Reshaping a nanobody interface on a HigB family toxin

The site on this target, a type II toxin-antitoxin system HigB family toxin from Rhodospirillales, posed a problem of mixed chemistry. Small hydrophobic patches lay among charged side chains and polar loops, so a nanobody had to cover nonpolar surface without stranding charges or hydrogen-bonding groups. Binding was never measured, and every structure and outcome here was computed by structure prediction.

Target sequence: MRIIARKVLVDFWSRHPETEKPLKAWFDRTRKAHWQSPQDVLDVFGTAKIINAERIRFKIHGNDYRLIVAFRFDVQIAWIKFVGTHAQYDKIDAKTVDKF

Starting nanobody: QVQLVESGGGLVQAGGSLRLSCAVSGRTSSIYENGWFRQAPGKEREFVAGIFVKNRRAYVADSAKGRFTISRDNAKNSVYLQMDSLKPEDTALYYCAAFVPTPYRGDTPPKSTYYWGQGTQVTVSS

In silico complex, binder last:
């Protein structure tokens, strides 16, 4: 899938170095994937949660960080909508956040 | 515009089954995905199940895995939720939904429009 954008993740892990490995792993897996539904995503990322038709929330570095991604499986694009600490995630609306 | 009308809710004992139906009308050719959501009193509306119109892939929330099945009848423009092994925690107002995306154009994701029915009540007694 095409991911928009890697720079968002690079900027985040420069501030949170412990997230570099798991975010790179997420990026590399997602870039190579040809997922056709949210179930295909959950089969790979078992702790992920479906928010709605487009959005899936991921856990990064155990329960410490959250990543929200909007998917369009018909065009094979993923947009990163949020990356932050668990505490920051608790303060946003996962259905509507559009940080990037 | 898309209109959705749910039916099939009711009172059922734990371990029982219900089949929800949703009649979909209007501009149905623009629908990307149909889904079911639910809302218990004092809680936010949560995702239950979805089905893509084009590739017909269905998926369910973790709380519904192995118990709920979503399906679509293209001839009738109807969406169904088969609910088996019902639990008291499944008690909620169930909403049928249709997701209509705007066409993808460039680097900004299109804003999807959600259409909702009025809901059908499901009550599961212990």
């Amino acid at each position: 899938m095409r991911i928009i954008a890697r720079k968002v993740l690079v900027d985040f892990w420069s501030r949170h170095p412990e997230t570099e490995k798991p975010l790179k792993a997420w990026f590399d897996r997602t870039r190579k994937a040809h997922w056709q539904s949210p179930q295909d995503v959950l089969d790979v990322f078992g702790t992920a949660k479906i928010i709605n038709a487009e959005r899936i929330r991921f856990k990064i570095h155990g329960n410490d960080y959250r990543l929200i991604v909007a998917f369009r499986f018909d065009v094979q694009i993923a947009w990163i909508k949020f990356v932050g600490t668990h505490a920051q995630y608790d303060k946003i609306d996962a259905k509507t956040v559009d940080k990037f | 515009q898309v209109q959705l009308v749910e039916s099939g809710g009711g009172l059922v004992q734990a371990g029982g089954s219900l089949r929800l139906s949703c009649a979909v009308s209007g501009r149905t050719s623009s629908i990307y995905e149909n889904g079911w959501f639910r809302q218990a009193p004092g809680k936010e509306r949560e995702f239950v199940a979805g089905i893509f119109v084009k590739n017909r892939r269905a998926y369910v929330a973790d709380s519904a895995k192995g118990r709920f099945t979503i399906s679509r009848d293209n001839a009738k423009n109807s969406v169904y939720l088969q609910m088996d092994s019902l639990k008291p925690e499944d008690t909620a107002l169930y909403y049928c939904a249709a997701f209509v995306p705007t066409p993808y154009r460039g680097d900004t994701p299109p804003k999807s429009t959600y259409y909702w029915g009025q809901g059908t009540q499901v009550t599961v007694s212990s």

Residues are numbered sequentially along each chain, not by an antibody scheme. Each round made substitutions in the best nanobody so far, the incumbent, and compared the variant with it.

Round 1. Y59S+D107L changed CDR2 Tyr59, which rested on target Pro38 and Ile50, and CDR3 Asp107, which grazed target Ile4 and Trp79. The pair was predicted to stabilize the complex and was carried forward. Ser59 hydrogen-bonded to the target's Gln39 backbone, while Leu107 packed against Ile4 and made a backbone hydrogen bond to Trp79. Leucine plausibly suited these nonpolar neighbours better than a carboxylate, though either substitution could have supplied the gain.

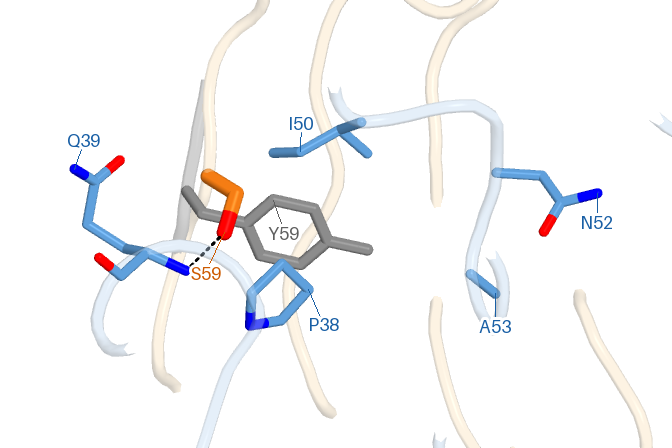
Y59S near target Pro38, Gln39 and Ile50, with the old side chain gray, the new one orange and target residues blue. The close-ups each come from a single predicted structure, whose polar contacts are dashed; the text follows the consensus of the predictions, so the two can differ.

Round 2. F52L+Y114F altered two aromatics. Phe52 in CDR2 covered target Gln36, Ser37, Pro38 and Phe73, and Tyr114 in CDR3 lay against target Asn52 and hydrogen-bonded to the Ala53 backbone. The calculation strongly disfavored the variant and could not place it reliably. Losing the tyrosine hydroxyl may have broken that bond, but the smaller residue at 52 was also a candidate.

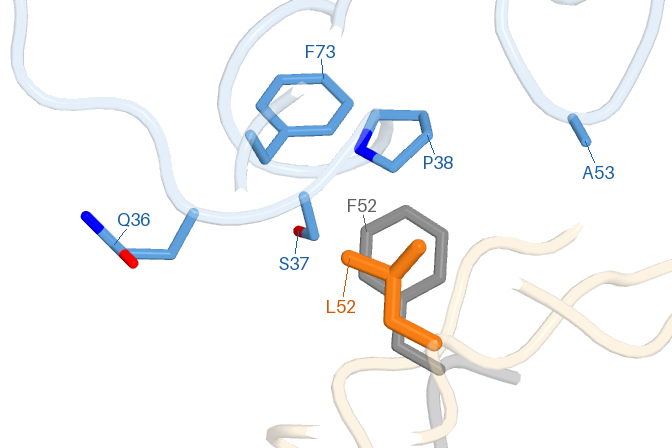
F52L beside target Gln36, Ser37, Pro38 and Phe73.

Round 3. F52N+P109K replaced the same phenylalanine and CDR3 Pro109, which leaned on target Trp79. Predicted binding was far worse, with no trustworthy binding geometry. Both substitutions put polar groups where nonpolar rings had been, perhaps making burial costly.

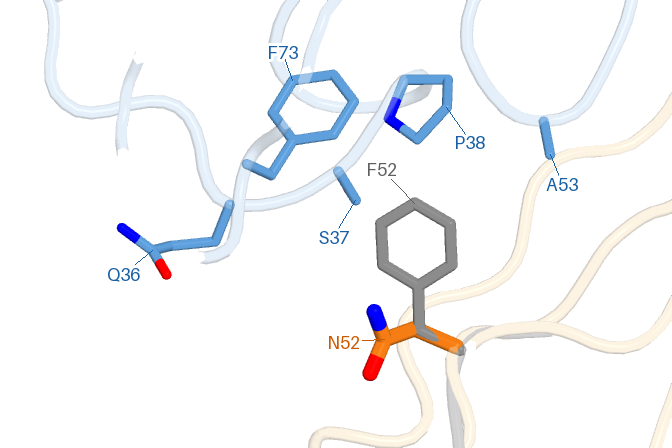
F52N near target Ser37, Pro38 and Phe73, superimposed on the earlier design's pose.

Round 4. L107W+P109T changed the two CDR3 residues that met target Ile4 and Trp79. This was predicted to destabilize the complex severely, leaving its arrangement uncertain. Tryptophan may have been too bulky, or the loop may have needed proline's rigidity.

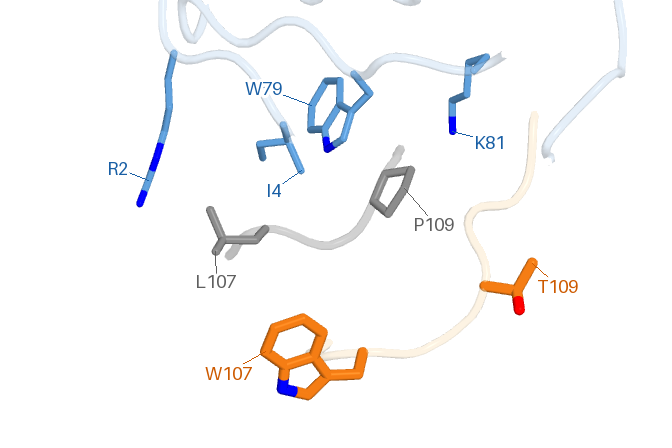
L107W+P109T near target Ile4 and Trp79, superimposed on the earlier design's pose.

Round 5. In R57N+S59Y+F99R, CDR2 Arg57 had touched target Gln36 and Ser37 and formed a salt bridge with Asp40. Ser59 had bonded to the target's Gln39 backbone, and CDR3 Phe99 had covered target Ala53 and Glu54. The trio was predicted to diminish binding greatly, and no dependable pose emerged. Asparagine could not preserve the salt bridge, one of several possible causes.

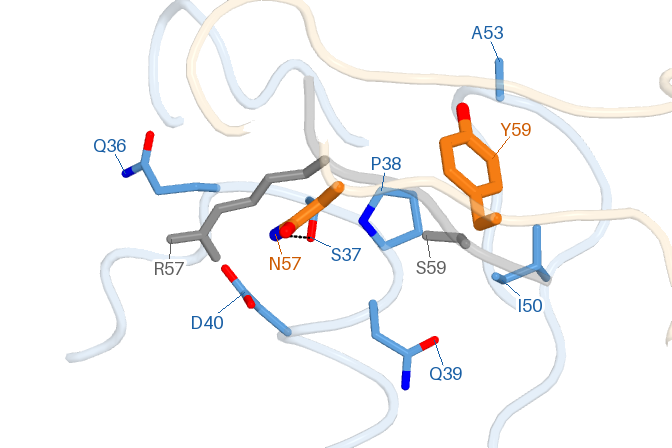
S59Y and R57N near target Ser37, Pro38, Gln39 and Asp40.

Round 6. Y32K+F99I+S112G again replaced Phe99, along with CDR1 Tyr32, which contacted target Asp74 and hydrogen-bonded to the Phe73 backbone, and CDR3 Ser112, which bonded to target Glu54. The variant was predicted to bind much worse and had no credible placement. Removing two aromatic rings and two hydroxyls together probably cost too much.

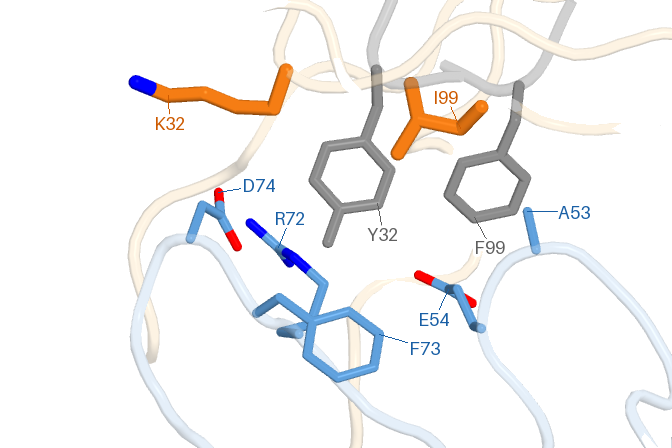
Y32K and F99I near target Ala53, Glu54, Phe73 and Asp74.

Round 7. F52S+N55D+A58T concentrated on CDR2, where Phe52 covered its patch, Asn55 hydrogen-bonded to the target's Gln36 backbone and Ala58 brushed target Gln39. The calculation heavily disfavored it, leaving the interface unresolved. Serine offered little packing surface, and aspartate could not donate a hydrogen bond as asparagine could, so either may have hurt.

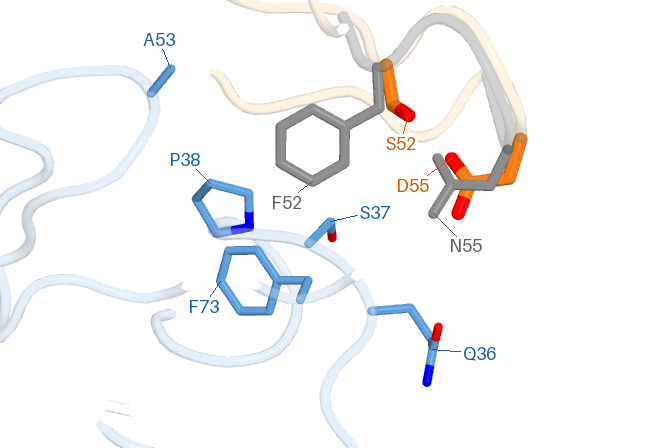
F52S and N55D near target Gln36, Ser37, Pro38 and Phe73.

Round 8. F52L+T108G paired leucine at 52 with replacement of CDR3 Thr108, which only skimmed target Trp79. Together they were predicted to boost binding, and this variant became the incumbent. Leu52 kept contact with target Ser37 and Phe73, while Gly108 still just reached Trp79. These contacts did not explain the gain. Leucine was evidently acceptable here, which cast suspicion on Y114F in round 2, although glycine might have compensated by letting CDR3 relax.

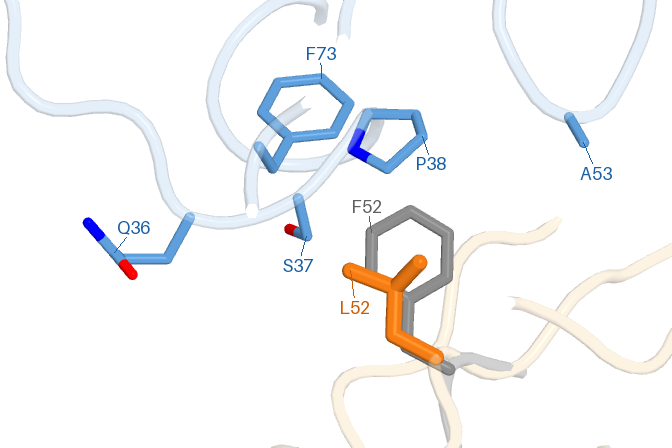
F52L among target Gln36, Ser37, Pro38 and Phe73.

Round 9. S59Y+F99D+P110G changed Ser59 at target Gln39, Phe99 over target Ala53 and Glu54, and CDR3 Pro110 against target Trp79. The combination was predicted to destabilize the complex. Tyr59 regained Pro38 and Ile50 in place of Gln39, Gly110 made no lasting contact, and Asp99 kept its predecessor's neighbours but brought negative charge close to Glu54. That repulsion may have contributed, despite added contacts to Glu54 from binder Tyr32 and Ser112.

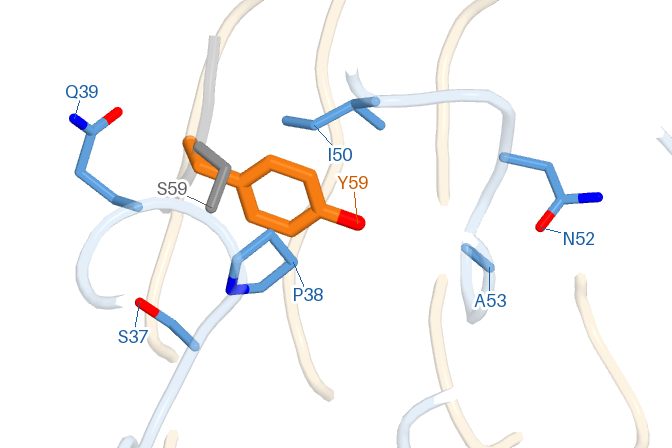
S59Y near target Pro38, Gln39 and Ile50.

Round 10. P101E+Y114W replaced CDR3 Pro101, which sat against target Arg72, and Tyr114 at target Asn52 and Ala53. The variant was predicted to bind far worse, and its position could not be established. Glutamate might have paired with arginine, but any such benefit was apparently outweighed, perhaps by a loosened loop or the larger ring at 114.

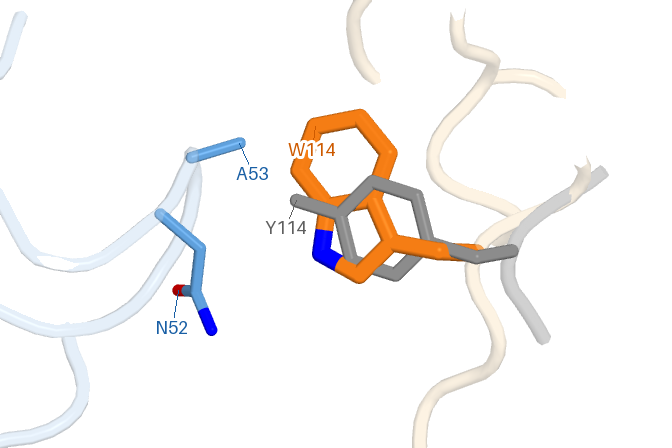
Y114W beside target Asn52 and Ala53.

Round 11. P101S+Y114N put small polar residues at those same contacts with target Arg72, Asn52 and Ala53. A large loss of binding was predicted, again without a reliable pose. Asparagine could form hydrogen bonds but probably lacked tyrosine's reach, and serine lacked proline's constraint on the backbone.

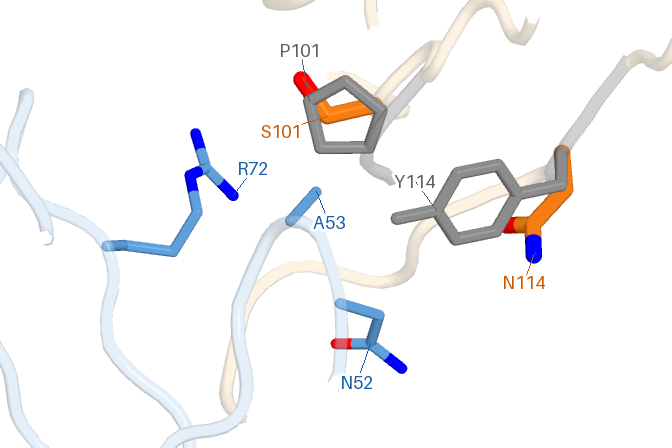
Y114N and P101S near target Asn52, Ala53 and Arg72, superimposed on the earlier design's pose.

Round 12. S59G+F99V trimmed the side chains facing target Gln39, Ala53 and Glu54. The calculation disfavored the pair. Gly59 only grazed target Ile50, and Val99 scarcely reached Ala53 and Glu54. Binder Tyr114 lost both its contacts, Leu52 left target Ser37, and framework Glu44 approached the like charge of target Asp93. Binder Phe47 and Ser112 gained contacts with target Asn52 and Glu54, respectively, suggesting that the interface had shifted as it lost packing.

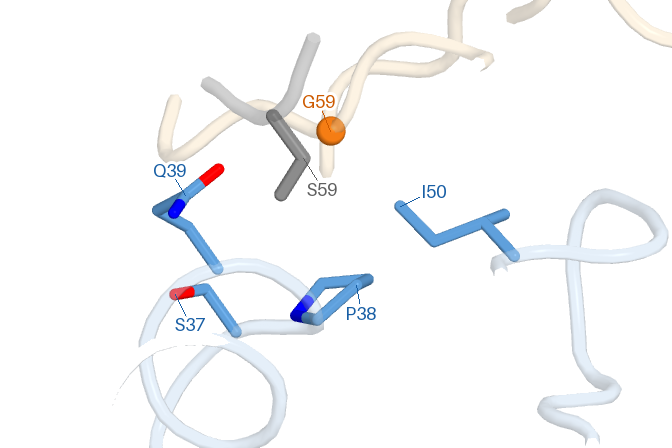
S59G near target Pro38, Gln39 and Ile50.

Round 13. Y104E+Y114H changed CDR3 Tyr104, which lay across target Val75, Ile77 and Trp79, and Tyr114 at target Asn52 and Ala53. These substitutions were predicted to destabilize the complex drastically, and no convincing interface remained. A carboxylate seemed ill suited to that hydrophobic patch, and histidine may have been too short to replace tyrosine.

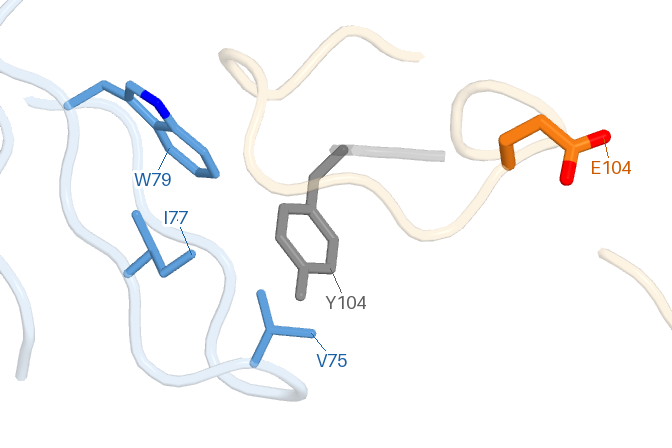
Y104E near target Val75, Ile77 and Trp79, superimposed on the earlier design's pose.

Round 14. E33Q+L52F+R56G altered CDR1 Glu33 against target Ala53, Leu52 against target Ser37 and Phe73, and CDR2 Arg56, which had no persistent contact. The variant was predicted to bind worse. Gln33 stayed on Ala53 and Gly56 remained uninvolved. Phe52 added target Pro38, but binder Ser59 lost its packing against target Gln39, so the larger ring may have nudged CDR2 out of position.

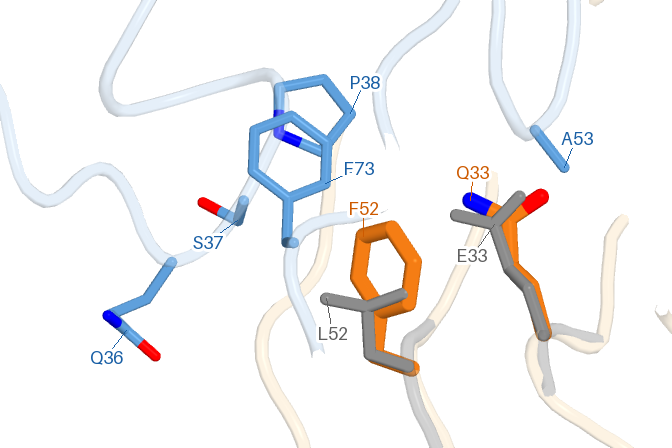
L52F and E33Q near target Ser37, Pro38, Ala53 and Phe73.

Round 15. E33Q+K54R+R56G repeated two of those substitutions, kept Leu52 and replaced CDR2 Lys54, which had no regular target partner. This set was favored by the calculation and became the incumbent. Gln33 and Gly56 behaved as before, while Arg54 hydrogen-bonded to target Gln36 and packed against Asp74. Its broad, positive guanidinium group plausibly suited these amide and acidic neighbours. The contrast with round 14 pointed to Arg54, Leu52 or both, rather than the shared substitutions alone.

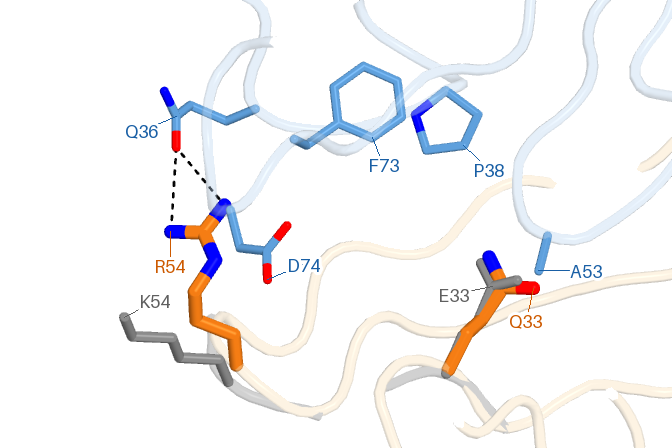
E33Q and K54R near target Gln36, Ala53, Phe73 and Asp74.

Round 16. Y32F+P101L changed Tyr32, which packed against target Arg72 and Asp74 and bonded to the Phe73 backbone, and Pro101, also against Arg72. Binding was predicted to diminish sharply, with no well-defined pose. Phenylalanine kept the ring but lacked the hydroxyl, hinting that the hydrogen bond mattered, though losing the proline could equally have been responsible.

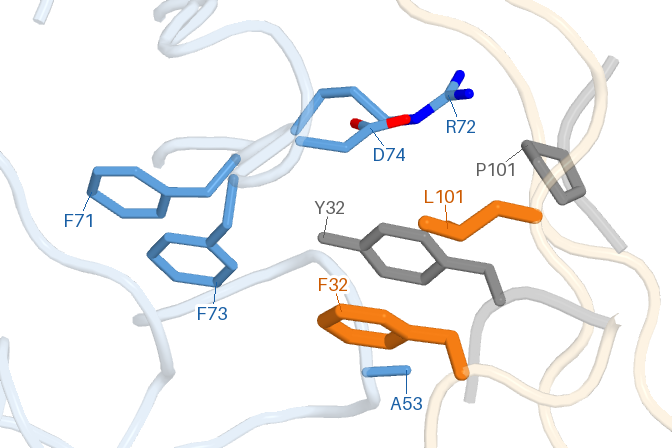
Y32F and P101L near target Arg72, Phe73 and Asp74.

Round 17. Y32R+Y114H replaced the two tyrosines that bonded to the target backbone at Phe73 and Ala53. The calculation strongly disfavored this variant and left its placement in doubt. Neither replacement was likely to reproduce tyrosine's geometry, and Arg32 may also have been repelled by target Arg72.

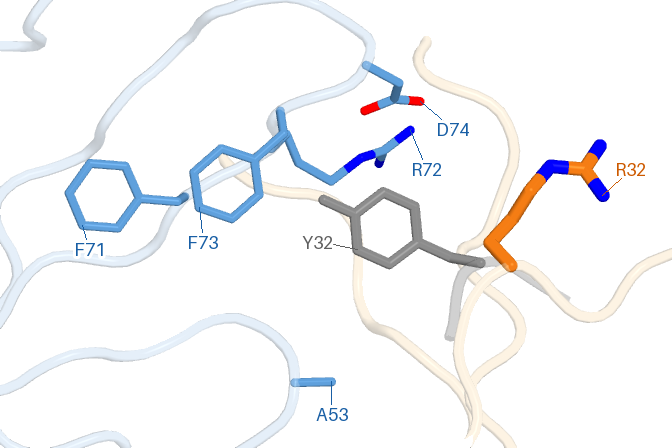
Y32R near target Arg72, Phe73 and Asp74.

The best design overall came from round 15 and carried E33Q+F52L+K54R+R56G+Y59S+D107L+T108G. It was predicted to bind far better than the starting nanobody, with a confidently modelled interface.

Final nanobody: QVQLVESGGGLVQAGGSLRLSCAVSGRTSSIYQNGWFRQAPGKEREFVAGILVRNGRASVADSAKGRFTISRDNAKNSVYLQMDSLKPEDTALYYCAAFVPTPYRGLGPPKSTYYWGQGTQVTVSS

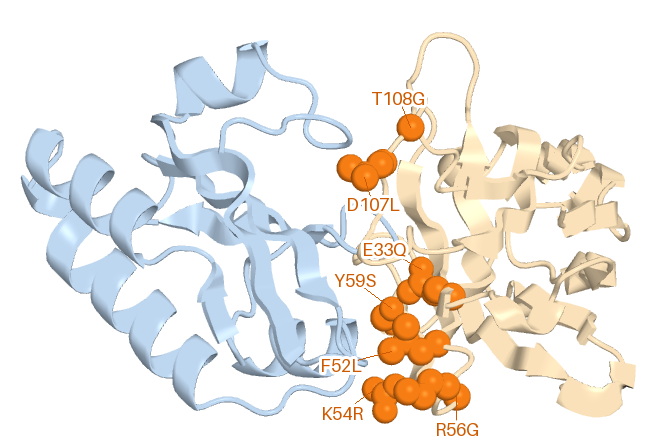
The whole final complex, with the target pale blue, the binder pale orange and side chains that differ from the start shown as orange spheres.

The predictions favored a binder that combined aromatic packing with hydrogen bonds to the target backbone. Tyrosine at 32 served target Arg72 to Asp74, and tyrosine at 114 served target Asn52 and Ala53, supported by Phe99 over Ala53 and Glu54 and Pro101 against Arg72. In CDR2, the favored pattern was a hydrophobic leucine at 52 beside target Ser37, hydrogen-bond donors Arg54 and Asn55 toward target Gln36, and a positive Arg57 opposite target Asp40. Framework Phe37, Phe47 and Glu44 met target Asn52, Ile50 and Lys95, respectively, but were never varied. Ser59 and Leu107 were retained, although their early contacts were not evident in the final interface.

The calculations argued against replacing Tyr32, Tyr114, Phe99 or the CDR3 prolines, putting small polar residues at 52, or placing carboxylates beside target Glu54 or the Trp79 patch. Because substitutions always came in groups, each of these preferences remained an inference about a single position drawn from combined changes.